# Side-chain swaps in an antibody against an acyl carrier protein

The target was an acyl carrier protein from Actinomycetes, and the binder was an antibody Fv. All structures and binding effects described here were predicted by a model, and none was established by experiment.

Target sequence: MDGNTIERRTDRLETLRGMIAAVLEIEPEELTDEGQFGEEYDADSLSAIEILSRIDKEFGVEIPTAEVERMDNLVHVYDIVAEYAHWDAR

Starting antibody: VH: EVQLVESGGGLVQPGGSLRLSCAASGFTDSKNRFHWVRQAPGKGLEWVAYIYAYYKLIYYADSVKGRFTISADTSKNTAYLQMNSLRAEDTAVYYCARAELPKNSPARVFDYWGQGTLVTVSS VL: DIQMTQSPSSLSASVGDRVTITCRASQSIKDRLAWYQQKPGKAPKLLIYSATSLQSGVPSRFSGSRSGTDFTLTISSLQPEDFATYYCQQYRTSRPLTFGQGTKVEIK

A model of the two together, with the target as the first chain:
């Protein structure tokens, strides 16, 4: 994995951190990579729908609402977005 | 030493504009977070606006939305509050406030305040 | 918006008295509550954060407590320098951050 690929992953992850923190009404530093949205930050289904909307707007990626069940922490959201956006070209 | 210094207050007529500045020094965090909190004479504290420049997060109180604009110059460690369409009820001391983010501290608790700058909106 | 209802609006007490100031949040804010002291002509000073944590340099006669959405600031033995206005502030959400209306403490 070269420096450009690492930088792109870091930039994308931090973009998602800021976006999700805004939806959950917390500071980005409060959102850990594995922190459970529902348990730690009181996220609900409306939060998940808003996150999907912002992902589409930011990355141009439409993610099916069925994926909401898997969007329970930051890393899982990253993995889902990367899958649908085909980011992990290696 | 951590310091916040506000400037730009003054007397202005209703409908006028002012630009406030908040210069920060001594902070080690380059992510640039600033809050504006105001206090009308003899009244309580009212949060006004927030900017987190690194994450491009900006929030306003409903009372100032559409009239005030917060911005930051990260190279100068300075925040600005552009205040347009000023009203008599905007008369207040305007404080710049900031949280230092050491490990595990809440980011929205104001442990650093400037001395404030007075804005008077009067005909 | 999360409303912070602070009571009383003002109180008078004697040096040495135990003073209690209450803040009620309109919804759960967990422990995301701070208390500030403000003296005339000065910026507010942070006393307590996370509902119960005492800020560095603040005298131990100040303490905070939480019961559900009810929060309390206690001054165990009021001193002459504690004449001030006290504010609570929730920081559970940033839209908006909100303060209680203040409690003026007057020394009798």
């Amino acid at each position: 994995m070269d420096g450009n690929t690492i930088e792109r992953r870091t930039d994308r992850l931090e973009t998602l951190r800021g976006m999700i923190a805004a939806v959950l009404e917390i500071e980005p530093e409060e959102l850990t990579d594995e922190g459970q949205f529902g348990e730690e930050y009181d996220a609900d289904s409306l939060s998940a729908i808003e996150i999907l909307s912002r992902i589409d707007k930011e990355f141009g990626v439409e993610i099916p609402t069925a994926e909401v069940e898997r969007m329970d922490n930051l890393v899982h959201v990253y993995d889902i977005v990367a899958e649908y956006a085909h980011w992990d070209a290696r | 030493e951590v310091q916040l210094v506000e400037s730009g207050g003054g007397l202005v007529q209703p409908g006028g504009s002012l630009r406030l500045s908040c210069a920060a020094s001594g902070f080690t965090d380059s992510k640039n977070r600033f809050h504006w909190v105001r206090q009308a004479p003899g009244k309580g504290l009212e949060w006004v606006a927030y900017i987190y420049a690194y994450y491009k997060l900006i929030y306003y109180a409903d009372s100032v939305k559409g009239r005030f604009t917060i911005s930051a110059d990260t190279s100068k460690n300075t925040a600005y509050l552009q205040m347009n369409s000023l009203r008599a009820e905007d008369t207040a001391v305007y404080y710049c406030a900031r949280a230092e983010l050491p490990k595990n501290s809440p980011a929205r608790v104001f442990d650093y305040w400037g001395q404030g700058t007075l804005v008077t909106v009067s005909s | 918006d999360i409303q912070m209802t602070q009571s009383p609006s003002s109180l008078s007490a004697s040096v040495g008295d135990r003073v209690t100031i209450t803040c009620r949040a309109s919804q759960s804010i967990k422990d995301r509550l701070a208390w500030y002291q403000q003296k005339p002509g000065k910026a507010p000073k942070l006393l307590i954060y996370s509902a119960t944590s005492l800020q560095s340099g603040v005298p131990s006669r100040f303490s905070g407590s939480r019961s559900g959405t009810d929060f309390t600031l206690t001054i165990s033995s009021l001193q002459p320098e504690d004449f001030a206005t006290y504010y609570c502030q929730q920081y559970r959400t940033s839209r908006p951050l909100t303060f209680g209306q203040g409690t003026k403490v007057e020394i009798k």

The site was an acidic stretch of helix and loop. Target Glu14, Arg17, Gly18, Ala22, Pro28, Glu29 and Glu30 lay in helices, with Glu25 and Glu27 in a loop. Residues are numbered sequentially along each chain. Each variant was made from the running best, initially the starting antibody, and compared with it.

## Serine in place of heavy-chain Arg33

With serine in place of heavy-chain Arg33, the antibody ranked far worse. The arginine, in CDR-H1, had formed a salt bridge with target Glu29, and the variant had no reliable binding pose. Short, neutral serine probably could not replace that charge pairing.

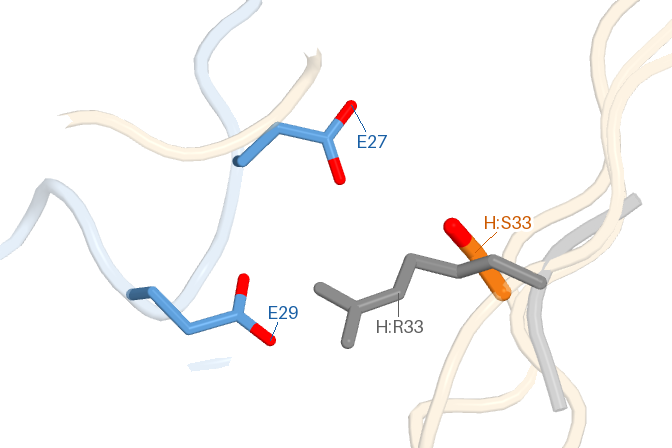
Serine (orange) in place of heavy-chain Arg33 (gray), with target Glu27 and Glu29 (blue). Each close-up shows one of several predicted models, with close polar atoms joined by dashes; the text follows the consensus of the predictions, so the two can differ.

## Proline at heavy-chain 59, leucine at heavy-chain 108 and phenylalanine at light-chain 30

Proline in place of heavy-chain Tyr59, leucine in place of heavy-chain Arg108 and phenylalanine in place of light-chain Lys30 together strengthened predicted binding. This variant became the running best.

In CDR-H3, Arg108 had formed salt bridges with target Glu27 and Glu30 and hydrogen bonds to the backbone of Glu25 and Ile26. Leucine simply rested against Glu27. Tyr59 had grazed target Ala22, and Lys30 had bonded to target Asp42 and the Glu40 backbone, but neither replacement kept a steady contact.

The antibody also shifted. Heavy-chain Tyr55 and Leu57 reached target Arg17 and Ala22, respectively, and light-chain Ser94 gained a hydrogen bond to Glu27, while light-chain Arg92 lost its salt bridge to Asp42. The new fit may have outweighed the lost charge pairs, though this variant alone could not apportion credit.

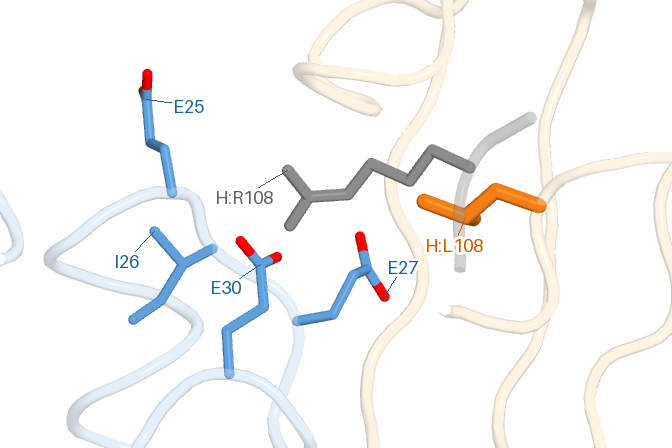
Leucine in place of heavy-chain Arg108, with target Glu25, Ile26, Glu27 and Glu30.

## Leucine at heavy-chain 29, arginine at heavy-chain 108 and glycine at light-chain 94

Leucine in place of heavy-chain Asp29, arginine in place of heavy-chain Leu108 and glycine in place of light-chain Ser94 ranked far worse as a set. No dependable pose emerged. Asp29 had made no steady contact, whereas Leu108 and Ser94 had both engaged target Glu27. Disturbing that pair was a plausible cause.

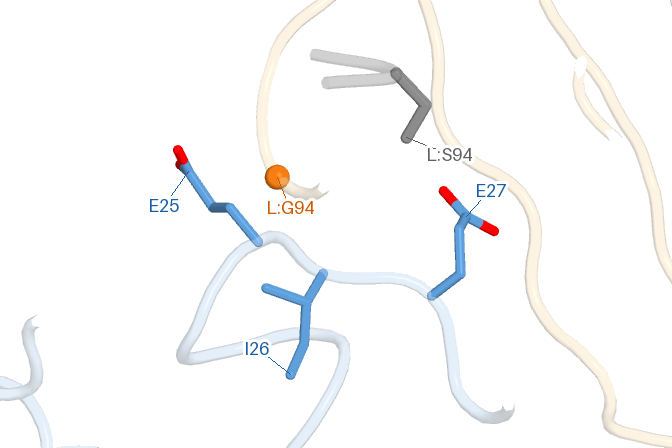
Glycine in place of light-chain Ser94, overlaid on the earlier pose, with target Glu25, Ile26 and Glu27.

## Arginine in place of heavy-chain Leu108

On its own, arginine in place of heavy-chain Leu108 was predicted to diminish binding greatly. It still lay against target Glu27 and added a salt bridge to Glu30. However, light-chain Ser94 lost its bond to Glu27, and heavy-chain Tyr55 left Arg17. Compact leucine apparently allowed a fit worth more than the extra charge pair.

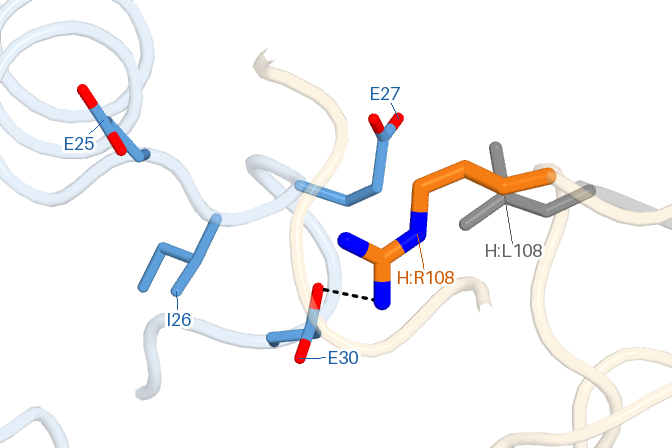
Arginine in place of heavy-chain Leu108, with target Glu25, Ile26, Glu27 and Glu30.

## Aspartate, isoleucine and phenylalanine at heavy-chain 50, 52 and 55

Predicted binding was much weaker with aspartate in place of heavy-chain Tyr50, isoleucine in place of Tyr52 and phenylalanine in place of Tyr55. These CDR-H2 tyrosines had hydrogen-bonded to target Glu27, Glu29 and Glu14, respectively, and the variant could not be placed with confidence. The swaps removed their hydroxyls and introduced a negative charge near Glu27, any of which might have hurt.

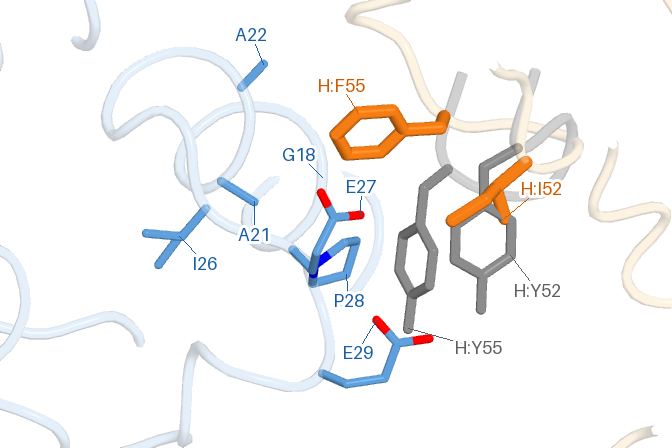
Isoleucine and phenylalanine in place of heavy-chain Tyr52 and Tyr55, overlaid on the earlier pose, with target residues including Gly18, Glu27, Pro28 and Glu29.

## Tyrosine in place of heavy-chain Pro59

Restoring tyrosine in place of heavy-chain Pro59 ranked worse. The ring again brushed target Ala22, but the heavy-chain Tyr55 contact with Arg17 and the light-chain Ser94 bond to Glu27 disappeared. Proline, which had no steady contact itself, probably helped indirectly through the shape or seating of CDR-H2.

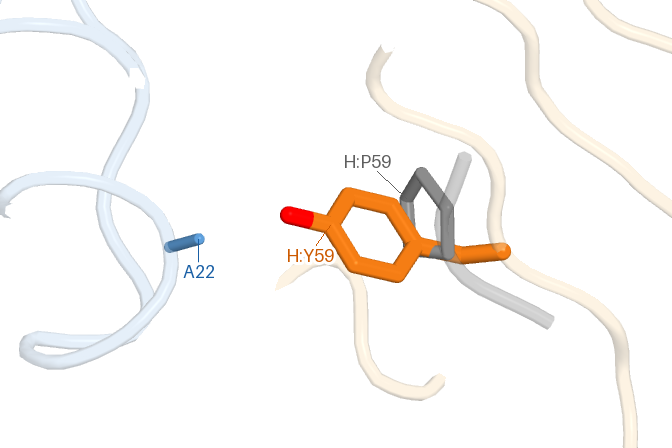
Tyrosine in place of heavy-chain Pro59, with target Ala22.

## Arginine in place of heavy-chain Tyr52

A variant with arginine in place of heavy-chain Tyr52 was predicted to bind far more weakly. The tyrosine had lain against target Pro28 while hydrogen-bonding to Glu29, and arginine gave no reliable pose. Positive charge seemed a poor substitute for the ring and hydroxyl, even beside a glutamate.

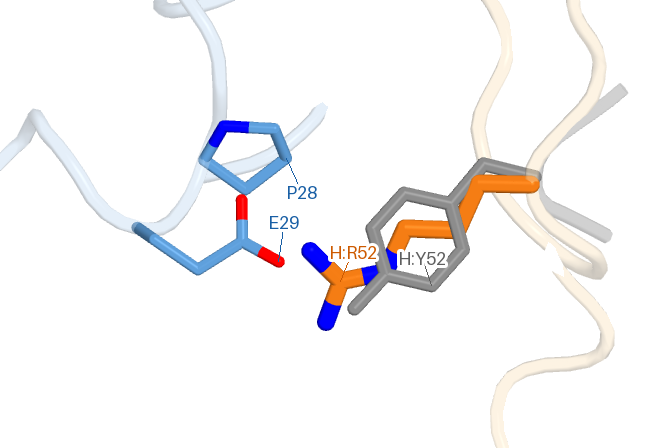
Arginine in place of heavy-chain Tyr52, overlaid on the earlier pose, with target Pro28 and Glu29.

## Leucine in place of light-chain Ser94

Leucine in place of light-chain Ser94, in CDR-L3, ranked far worse, and its position on the target was uncertain. Leucine could not reproduce the serine hydroxyl's hydrogen bond to target Glu27, and its bulk may have crowded the loop.

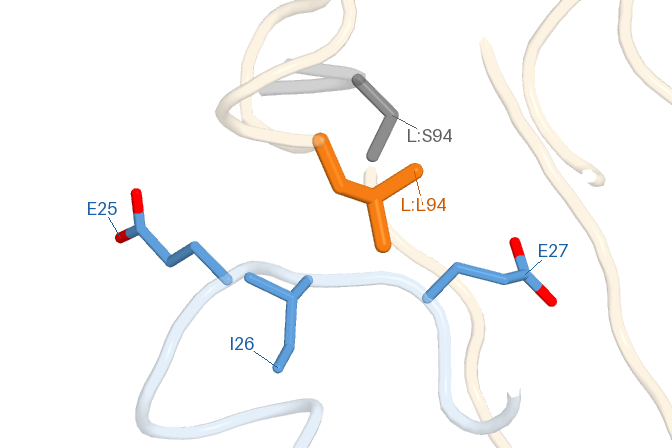
Leucine in place of light-chain Ser94, with target Glu25, Ile26 and Glu27.

## Arginine in place of heavy-chain Pro106

Arginine in place of heavy-chain Pro106 was predicted to boost binding and joined the running best. Neither residue touched the target steadily, but nearby heavy-chain Asn104 now settled against target Glu29. Removing proline may have let CDR-H3 rearrange, or the added charge may have attracted the acidic surface from a distance.

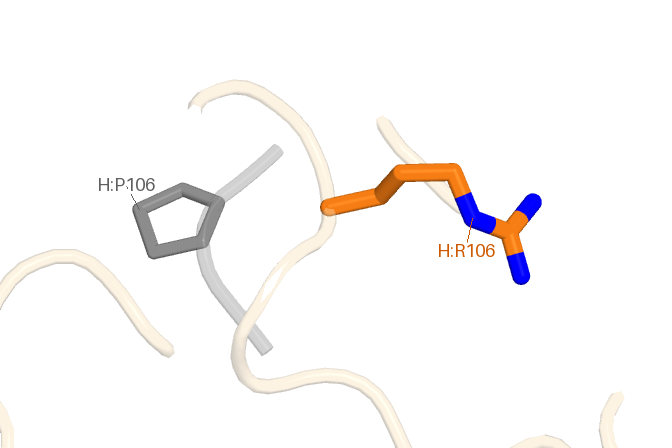
Arginine in place of heavy-chain Pro106, with no target residue close enough to be drawn.

## Glycine in place of heavy-chain Ser105

With glycine in place of heavy-chain Ser105, the antibody ranked better, and the swap was carried forward. Contacts did not explain the gain, since neither residue held a steady one. Glycine's backbone freedom may have eased a turn in CDR-H3.

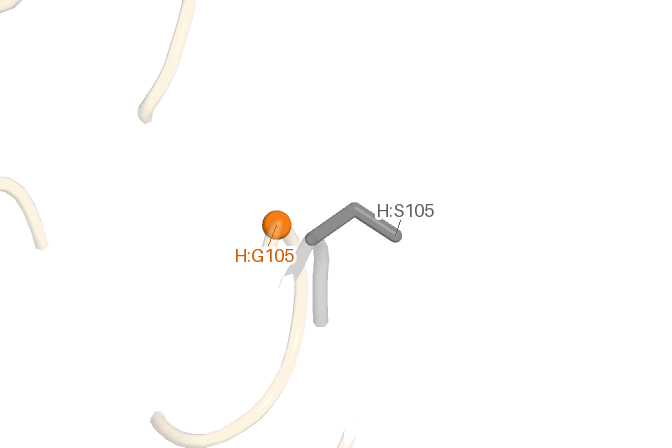
Glycine in place of heavy-chain Ser105, with no target residue close enough to be drawn.

## Arginine in place of heavy-chain Ala99

Arginine in place of heavy-chain Ala99 made predicted binding far weaker and left the pose unresolved. The alanine had no steady target contact to lose. A long, charged side chain at the base of CDR-H3 may instead have disrupted the loop.

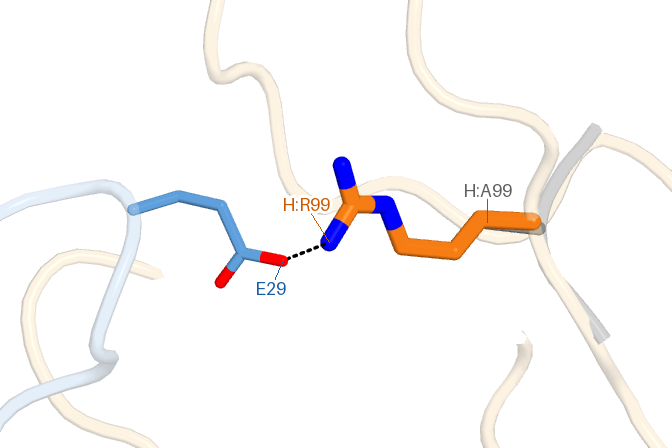
Arginine in place of heavy-chain Ala99, with target Glu29.

## Phenylalanine, tryptophan and arginine at heavy-chain 52, 54 and 104

A variant combining phenylalanine in place of heavy-chain Tyr52, tryptophan in place of Tyr54 and arginine in place of Asn104 ranked far worse. It had no trustworthy pose. Phenylalanine lacked the hydroxyl that had bonded to target Glu29, while larger residues replaced Tyr54 against Glu14 and Asn104 against Glu29. The effects of lost bonding and added bulk could not be separated.

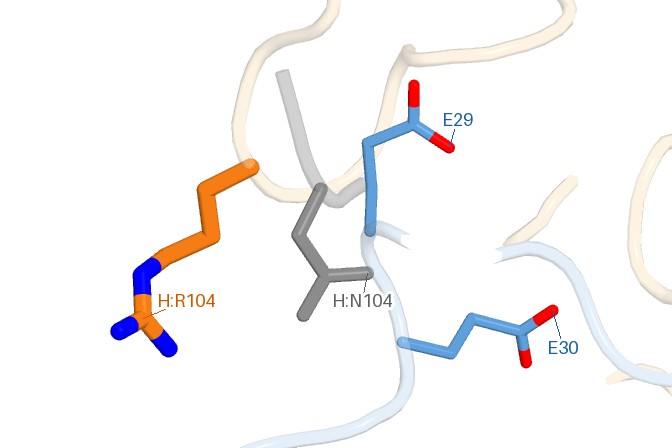
Arginine in place of heavy-chain Asn104, overlaid on the earlier pose, with target Glu29 and Glu30.

## Arginine in place of heavy-chain Leu108, alongside Gly105 and Arg106

In the altered loop, arginine in place of heavy-chain Leu108 was again predicted to bind much more weakly. It kept contact with target Glu27 and bonded to the Glu25 backbone, and the antibody shifted. Light-chain Arg32 and Thr93 gained bonds to Glu30 and Glu25, respectively, but heavy-chain Tyr54 left Glu14, and Asn104 and Ala107 left Glu29. The new polar contacts apparently did not repay the lost packing.

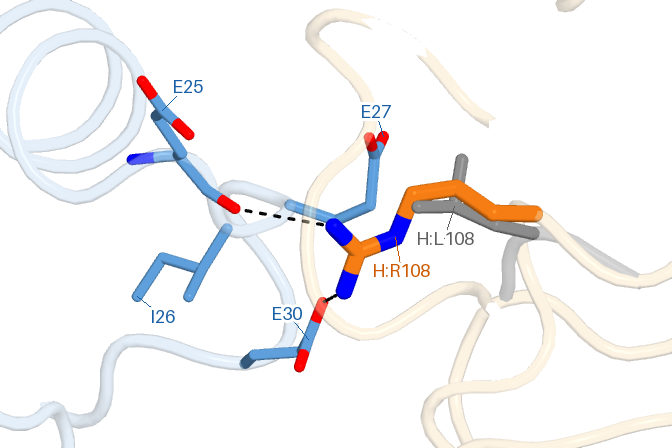
Arginine in place of heavy-chain Leu108, with the earlier antibody overlaid on the new pose beside target Glu25, Ile26, Glu27 and Glu30.

## Asparagine in place of light-chain Ser94

Asparagine in place of light-chain Ser94 ranked far worse. Although polar, it rested against target Glu25 instead of bonding to Glu27. Heavy-chain Tyr50 also lost its packing against Glu27, as did light-chain Arg95 against Glu25. The position seemed to need serine's small size and hydroxyl.

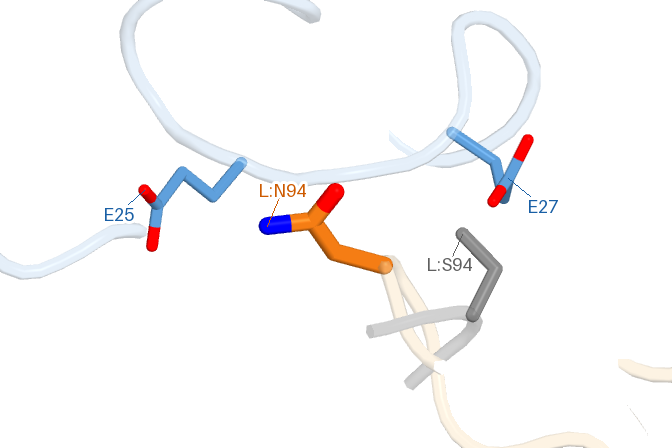
Asparagine in place of light-chain Ser94, with target Glu25 and Glu27.

## Leucine in place of heavy-chain Tyr52

Predicted binding was far weaker with leucine in place of heavy-chain Tyr52, and no reliable pose was found. Tyrosine had covered target Pro28 and Glu29 and hydrogen-bonded to the latter, a role that hydrophobic bulk alone apparently could not fill.

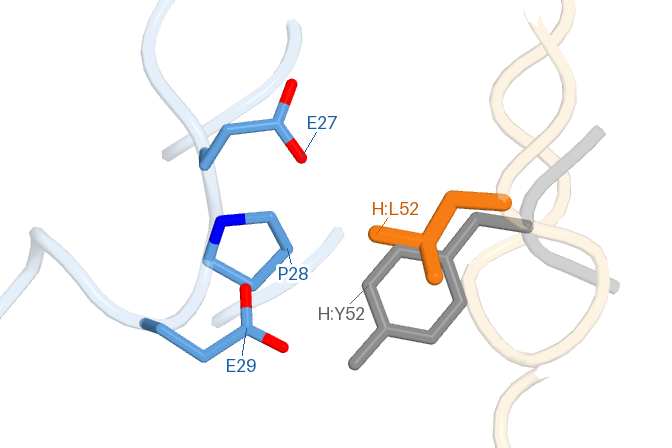
Leucine in place of heavy-chain Tyr52, with target Glu27, Pro28 and Glu29.

## Asparagine in place of heavy-chain Tyr52

Asparagine in place of heavy-chain Tyr52 ranked far worse and gave no settled pose. Its amide could donate hydrogen bonds, but probably lacked the reach to target Glu29 and offered no ring to cover Pro28.

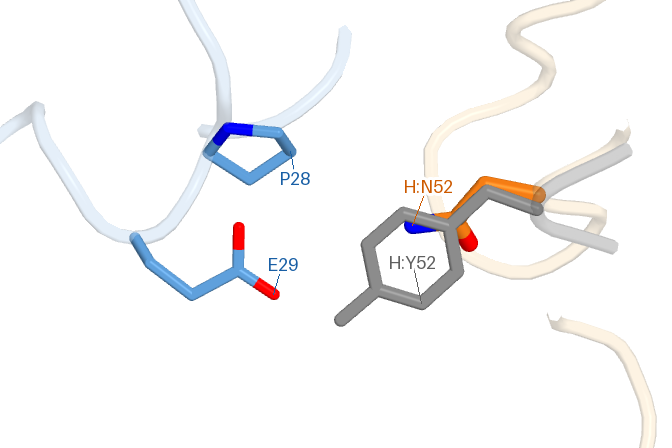
Asparagine in place of heavy-chain Tyr52, overlaid on the earlier pose, with target Pro28 and Glu29.

## The final design and what the target favored

The best design carried heavy-chain Pro59, Gly105, Arg106 and Leu108, with light-chain Phe30, whose contribution was never isolated. It ranked far better than the starting antibody and had a confidently predicted interface.

Final antibody: VH: EVQLVESGGGLVQPGGSLRLSCAASGFTDSKNRFHWVRQAPGKGLEWVAYIYAYYKLIPYADSVKGRFTISADTSKNTAYLQMNSLRAEDTAVYYCARAELPKNGRALVFDYWGQGTLVTVSS VL: DIQMTQSPSSLSASVGDRVTITCRASQSIFDRLAWYQQKPGKAPKLLIYSATSLQSGVPSRFSGSRSGTDFTLTISSLQPEDFATYYCQQYRTSRPLTFGQGTKVEIK

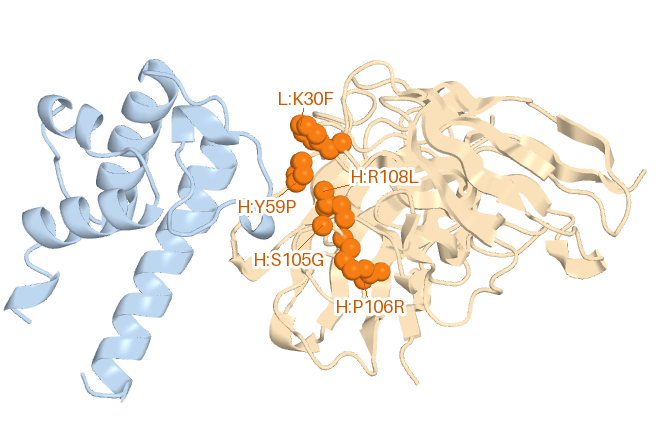
The final complex, with the target pale blue, the antibody pale orange and the side chains that differ from the start as orange spheres.

The predictions favored an interface centered on target Glu27, Pro28 and Glu29. Heavy-chain Arg33 paired with both glutamates, and heavy-chain Tyr52 supplied a ring against Pro28 and a hydroxyl for Glu29. Glu27 was best served by hydroxyls from heavy-chain Tyr50 and light-chain Ser94, with compact heavy-chain Leu108 alongside. Heavy-chain Tyr54, Tyr55 and Leu57 covered the helix from Glu14 to Ala22, while light-chain Arg92 and Arg95 met Glu30 and Glu25, although none of these was tested singly.

Away from direct contact, the predictions favored proline at heavy-chain 59, glycine at 105 and arginine at 106. They argued against serine at heavy-chain 33, replacing heavy-chain Tyr52 or enlarging light-chain Ser94. They also disfavored adding arginine merely because the target was acidic: at heavy-chain 52, 99 and 108, fit appeared to matter more than charge.